The starting design is a 66-residue helical minibinder modelled against a DUF5640 domain-containing protein from the Terrabacteria group.

Starting design: QKYLEFLKDYLSEDDYRFLEDNFDIFIKQLIKEGKIKNPEEVEEKIKEIGPKEFLKLMKFFYSVLQ

Target: MALQKKNLQGEAKKAETPKTETAKEEEKKEPTDLTGTWKSEDNNGSWQEATITDSTIEINWVSDNGDTRSLYWAGSYDAPTEYVEEYSWTSNNDHEKTDMALLASGDDTKDFTFKDGMISYEASAMGTTTTVKLEKQ

The binder's Leu30, Lys35, Lys45, Ile49, Phe54 and Leu57 gather around target Leu102, in a loop whose backbone Lys35 also hydrogen-bonds. Ile25, Phe26 and Leu65 meet target Met126 in another loop, while Phe60 and Val64 rest on target Trp61 in a strand. Residues belong to the binder unless marked as the target's.

All structures and outcomes here are computed, with no experimental confirmation. Replacements are made on the best design so far, called the working design.

## Design 1

Q: Does Glu33 to Asn do anything to binding at all?

A: Yes, it is predicted to strengthen it. In helix 2, Glu33 contacts target Ser105 and Gly106 but lies near the negative target Asp107. Neutral Asn33 hydrogen-bonds the backbone of target Leu102 and touches target Ala104. Relief of charge repulsion probably helps. This becomes the working design.

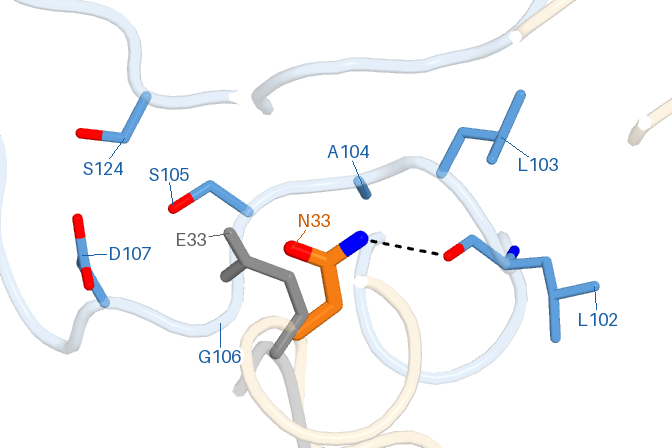
Glu33 (gray) to Asn (orange), with target residues including Leu102, Ala104 and Asp107 in blue. Only one of the repeated predictions is pictured each time, with dashes for its possible hydrogen bonds; some don't hold up in repeat predictions, and the text doesn't count them.

## Design 2

Q: Could Gln29 to Glu cost the binder some of its grip?

A: Yes, the predicted grip loosens. This helix 2 position keeps its hydrogen bond to the backbone of target Met126 and adds contact with target Ala125, but Asn33 and Leu57 let go of target Leu102. The local contacts do not explain the decline. Gln29 stays.

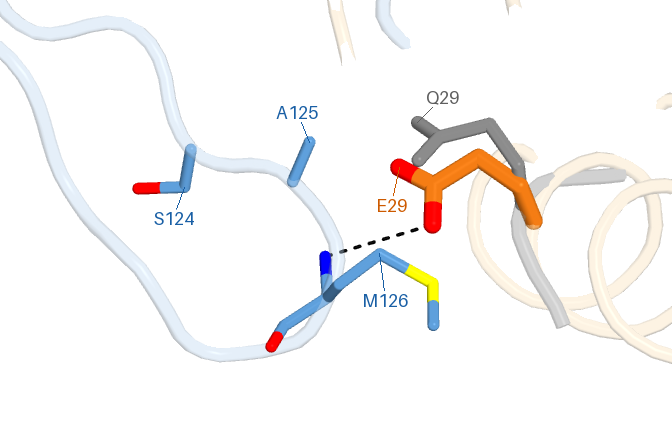
Gln29 to Glu, with target Ser124, Ala125 and Met126.

## Design 3

Q: True or false: Ile25 to Pro, Asn33 to Met and Phe61 to Trp would boost predicted affinity.

A: False; predicted affinity falls sharply, and the set is dropped. Beforehand, Ile25 touches target Met126, Asn33 bonds to target Leu102, and Phe61 meets target Leu103. The variant cannot be placed reliably. Proline may disrupt helix 2, though its effect is not isolated.

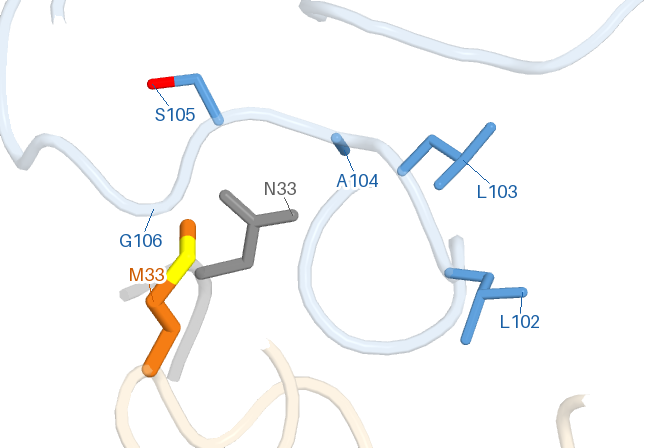
Asn33 to Met, with target Leu102 through Gly106.

## Design 4

Q: Claim: with Lys35 to Ile, Ile49 to Ser and Phe54 to Leu, the variant and the working design are expected to bind about equally. True or false?

A: False; the variant is predicted to bind far worse. All three original residues touch target Leu102. Isoleucine cannot make Lys35's hydrogen bonds to the backbone of target Thr98, Ala101 and Ala104, and the other replacements remove nonpolar bulk. Either could explain why no dependable arrangement emerges. None is kept.

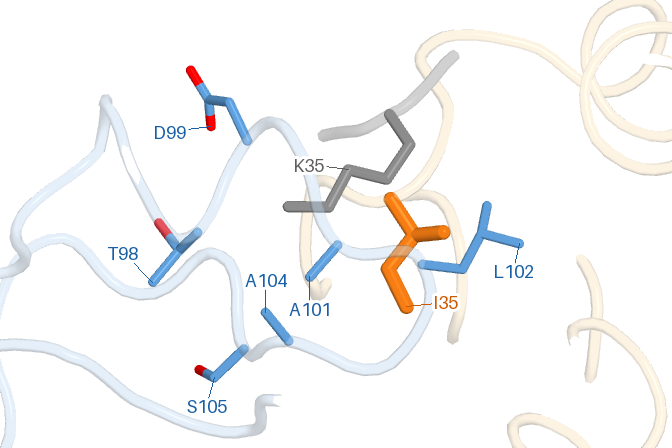
Lys35 to Ile, with target Thr98, Ala101, Leu102 and Ala104.

## Design 5

Q: With Ile25 to Tyr and Ile49 to Tyr, does the binder become less sticky toward the target?

A: Yes, much less sticky in the prediction. Ile25 lies against target Met126, and Ile49, in helix 3, against target Leu102. Bulky tyrosines may crowd these spots, but the variant's position is too uncertain to tell. Both isoleucines stay.

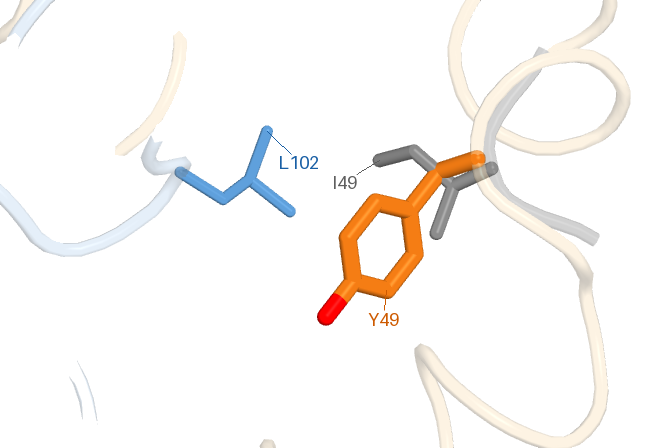
Ile49 to Tyr, laid onto the earlier design's pose, with target Leu102.

## Design 6

Q: Would one anticipate a drop in predicted binding from Phe26 to Ile with Phe61 to Trp?

A: Yes, predicted binding is weaker. Ile26 reaches target Met126, where Phe26 has no steady partner. In helix 4, Trp61 keeps target Leu103 and adds target Trp61, Ala125 and Met126. However, Asn33 and Leu57 lose target Leu102, which may outweigh those gains. The pair is set aside.

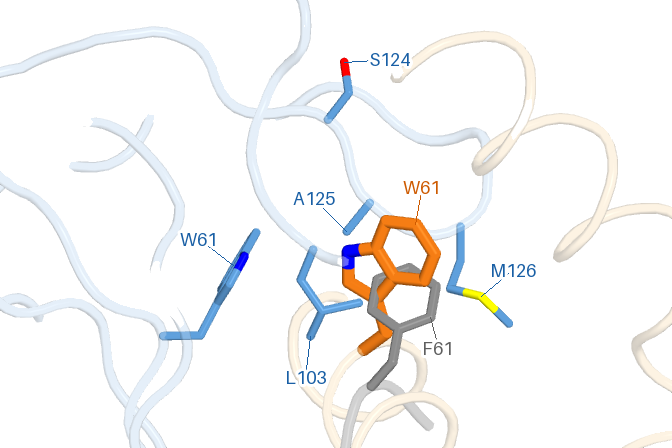
Phe61 to Trp, with target Trp61, Leu103, Ala125 and Met126.

## Design 7

Q: Do Gln29 to Glu and Val64 to Gly affect binding at all?

A: Yes, they are predicted to weaken it greatly, leaving no trustworthy placement. Glycine removes the side chain resting on target Trp61 and may loosen helix 4. Since Glu29 alone costs less, Gly64 appears to add harm in this setting. The working design stands.

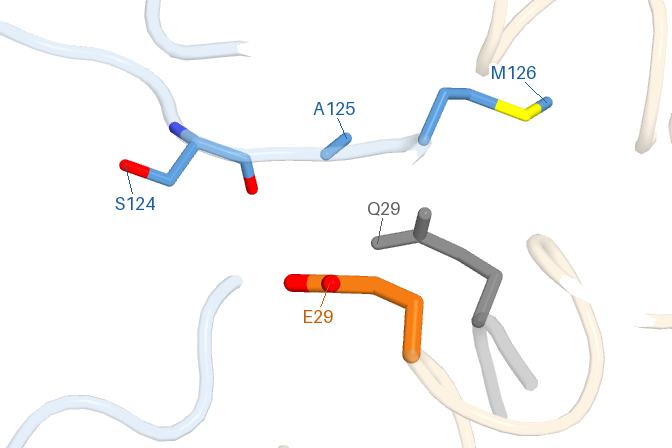
Gln29 to Glu, with target Ser124 through Met126.

## Design 8

Q: Could Asn33 to Val and Phe54 to Leu cost the binder some grip?

A: Yes, the modelled grip loosens severely. Valine cannot reproduce Asn33's hydrogen bond to the backbone of target Leu102, and leucine offers that residue less surface than Phe54 does. Without a reliable structure, the blame cannot be divided. Both are discarded.

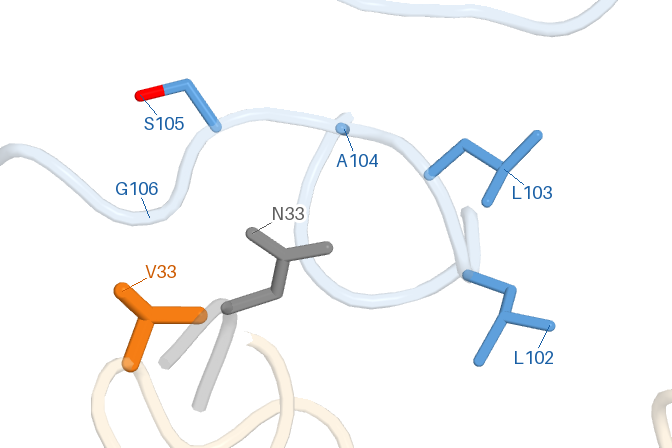
Asn33 to Val, with target Leu102 through Gly106.

## Design 9

Q: True or false: Phe61 to Trp and Tyr62 to Lys would boost predicted affinity.

A: True, predicted affinity goes up. Phe61 touches only target Leu103, whereas the larger indole also spans target Trp61 and Ala125. Neither Tyr62 nor Lys62 makes a lasting contact. Broader nonpolar coverage may help, yet design 6 also carries Trp61, so credit belongs to the pair. Both enter the working design.

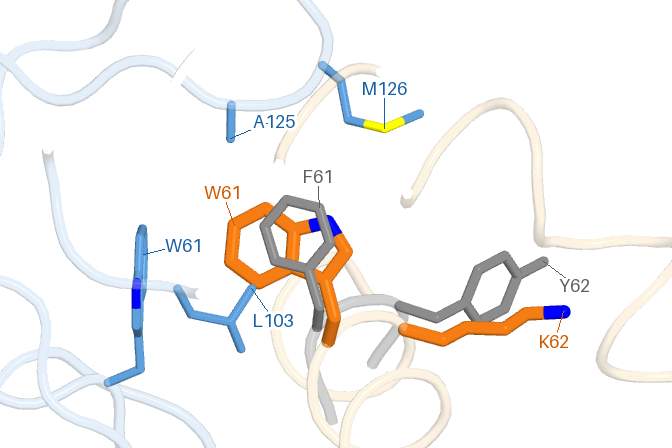
Phe61 to Trp and Tyr62 to Lys, with target Trp61, Leu103, Ala125 and Met126.

## Design 10

Q: Claim: the Ile25 to Leu variant and the working design are expected to bind about equally. True or false?

A: False; its computed binding is far worse. Ile25 sits against target Met126, while the leucine variant finds no convincing position. The two side chains share size and nonpolar character, and the contacts do not explain so large a loss. Ile25 stays.

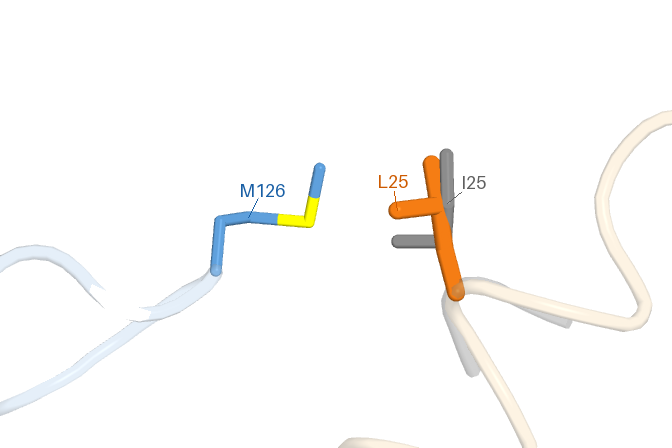
Ile25 to Leu, laid onto the earlier design's pose, with target Met126.

## Design 11

Q: With Ile25 to Leu, Phe26 to Ile and Gln29 to Glu, does the binder become less sticky?

A: No, it is predicted to become stickier. Leu25 holds target Met126, and Ile26 joins it, whereas Phe26 only grazes target Leu103. Glu29 also leans on target Met126, keeping the backbone hydrogen bond there and trading one to target Ser124 for one to target Gly127.

Each replacement appears in an earlier losing design, so these helix 2 neighbours seem to depend on their context, perhaps fitting around the methionine jointly. All three are carried forward.

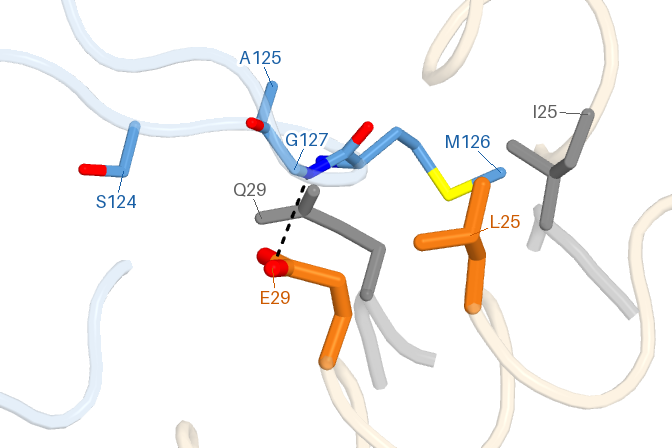
Gln29 to Glu and Ile25 to Leu, with target Ser124 through Gly127.

## Design 12

Q: Would one anticipate a drop in predicted binding from Lys35 to Arg, Leu57 to Phe and Phe60 to Trp?

A: Yes, the variant is predicted to bind much less well. Arg35 keeps lysine's contacts and adds a salt bridge to target Asp99. Phe57 presses on target Leu103, which Leu57 only brushes. Trp60 leaves target Ser63 and Leu103 for target Ser46 through Gln48. The extra bulk may fit poorly, but the contacts offer no clear cause. None is kept.

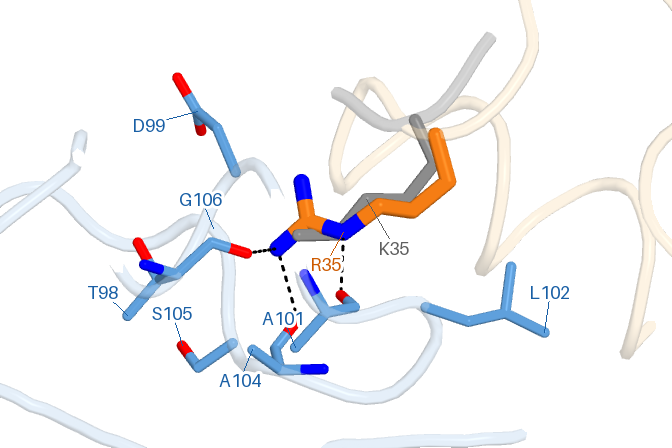
Lys35 to Arg, with target Thr98, Asp99, Ala101, Leu102 and Ala104.

## Design 13

Q: Do Lys32 to Ser, Leu57 to Ile and Leu65 to Thr do anything to binding?

A: Yes, they greatly weaken predicted binding. Position 32 loses only a faint touch on target Ser124, and Ile57 settles against target Leu102 and Leu103. Leu65, near the binder's end, covers target Trp61, Ala123 through Ala125, Thr128 and Thr130; smaller, more polar Thr65 reaches just target Ala125 and Met126. That lost coverage is a plausible contributor. The set is dropped.

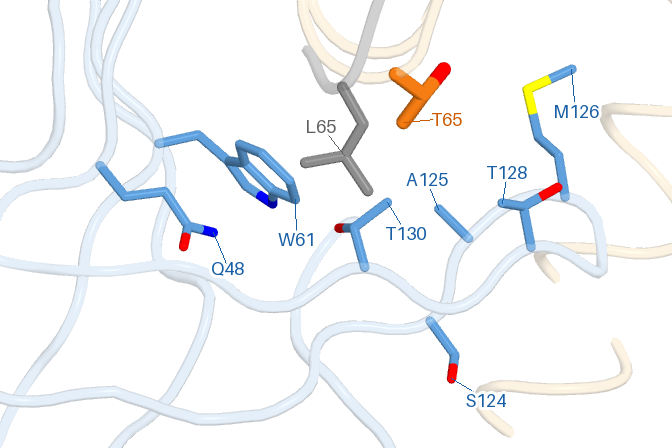
Leu65 to Thr, with target Trp61, Ala125, Met126, Thr128 and Thr130.

## Design 14

Q: Could Ile49 to Ala cost the binder some of its grip?

A: Yes, the predicted grip loosens. Alanine scarcely reaches target Leu102, which isoleucine contacts directly. The binder shifts, and Leu30 loses that leucine too. Position 49 seems to need enough nonpolar bulk to enclose it, and Ile49 stays.

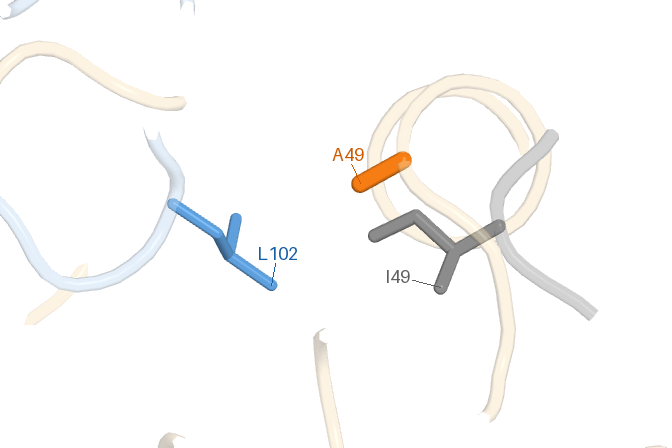
Ile49 to Ala, with target Leu102.

## Design 15

Q: True or false: Lys52 to Glu, Phe60 to Ile and Val64 to Gly would boost predicted affinity.

A: True, computed affinity rises. All lie in helix 4, with position 52 making no steady target contact. Ile60 keeps target Trp61 and Leu103 but gives up target Val62 and Ser63, and Gly64 only skims target Trp61. Meanwhile Lys56 gains a hydrogen bond to target Thr68. Smaller side chains may let the helix settle better here, although design 7 warns against crediting glycine itself. All three join the working design.

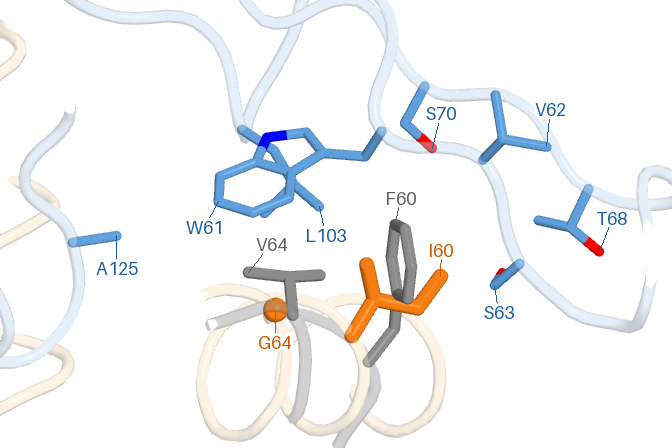
Phe60 to Ile and Val64 to Gly, with target Trp61, Val62, Ser63, Thr68 and Leu103.

## Design 16

Q: Claim: Glu29 to Lys, Lys45 to Tyr and Ile49 to Tyr leave modelled binding about equal. True or false?

A: False; predicted binding is far worse. With its charge reversed, position 29 abandons target Ala125 and Met126 for target Leu103 and Ala104. Tyr49 still meets target Leu102, but Tyr45 hardly does, and Leu30 loses it. Disturbance at both target loops probably contributes. None is kept.

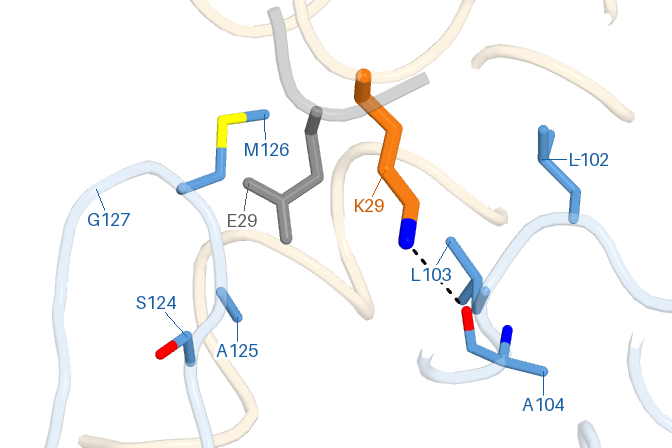
Glu29 to Lys, with target Leu103, Ala104, Ala125 and Met126.

## Design 17

Q: With Glu29 to Asp, Met58 to Trp and Lys62 to Arg, does the binder become less sticky?

A: Yes, far less sticky as modelled. Shorter Asp29 keeps its hydrogen bond to target Met126 but no longer lies against it, and Arg62 loses the contact Lys62 now makes there. Position 58 moves from target Leu102 to target Leu103 and Met126, while Lys45 and Ile49 also release target Leu102. Uncovering that leucine may be costly. The set is discarded.

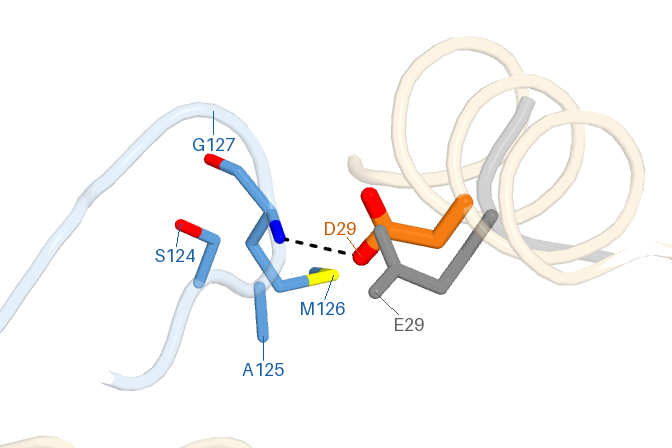
Glu29 to Asp, with target Ser124 through Gly127.

## Design 18

Q: Would one anticipate a drop in predicted binding from Leu25 to Met, Glu29 to Phe and Leu65 to Glu?

A: Yes, computed binding is far weaker. Met25 retains target Met126, but Phe29 cannot make glutamate's hydrogen bond there and turns to target Leu103. Charged Glu65 forfeits leucine's broad contact with the target's strands, touching only target Met126. Both losses plausibly matter, and the working design stands.

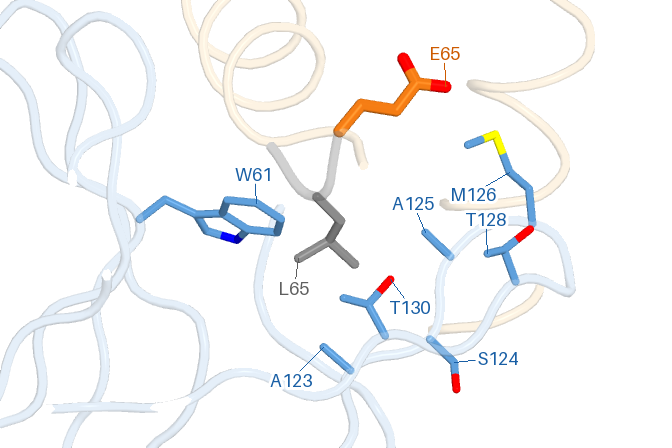
Leu65 to Glu, with target Trp61, Ala123 through Met126, Thr128 and Thr130.

## What the target wants

Design 15 is the best overall, with a confidently modelled interface and far better predicted binding than the start. It accumulates Leu25, Ile26, Glu29, Asn33, Glu52, Ile60, Trp61, Lys62 and Gly64.

Final design: QKYLEFLKDYLSEDDYRFLEDNFDLIIKELIKNGKIKNPEEVEEKIKEIGPEEFLKLMKIWKSGLQ

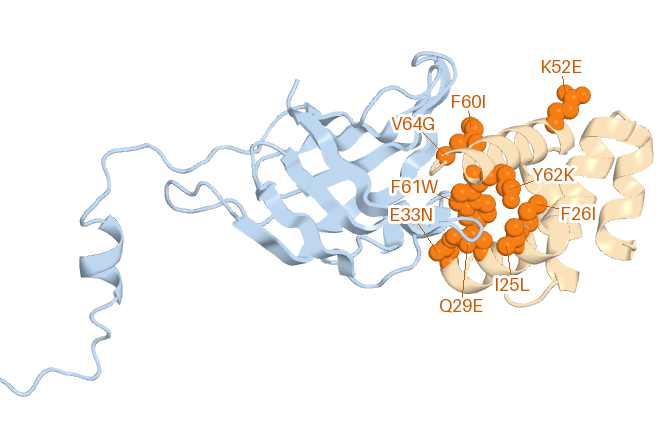
The whole final complex, with the target pale blue, the binder pale orange and side chains that differ from the start as orange spheres.

The predictions favor nonpolar enclosure of two target loops. Leu30, Ile49, Phe54, Leu57 and Met58, helped by Lys35 and Lys45, surround target Leu102, while aliphatic Leu25 and Ile26 meet target Met126. A broad aromatic ring at position 61 links target Leu103, Met126 and Trp61, with Ile60 alongside and a leucine at 65 covering the neighbouring strands.

The favored polar contacts mostly address the target's backbone, through lysine at 35, neutral asparagine at 33, and glutamate at 29 when Leu25 and Ile26 accompany it. Lys56 adds a salt bridge to target Asp64 and a hydrogen bond to target Thr68.

The predictions disfavor glutamate at 33 near target Asp107, alanine at 49, and changing Ile25 to Leu or Gln29 to Glu alone. Less certainly, because the replacements come in groups, they also disfavor replacing Lys35, tyrosine at 49, tryptophan at 58 or 60, and polar residues at 65.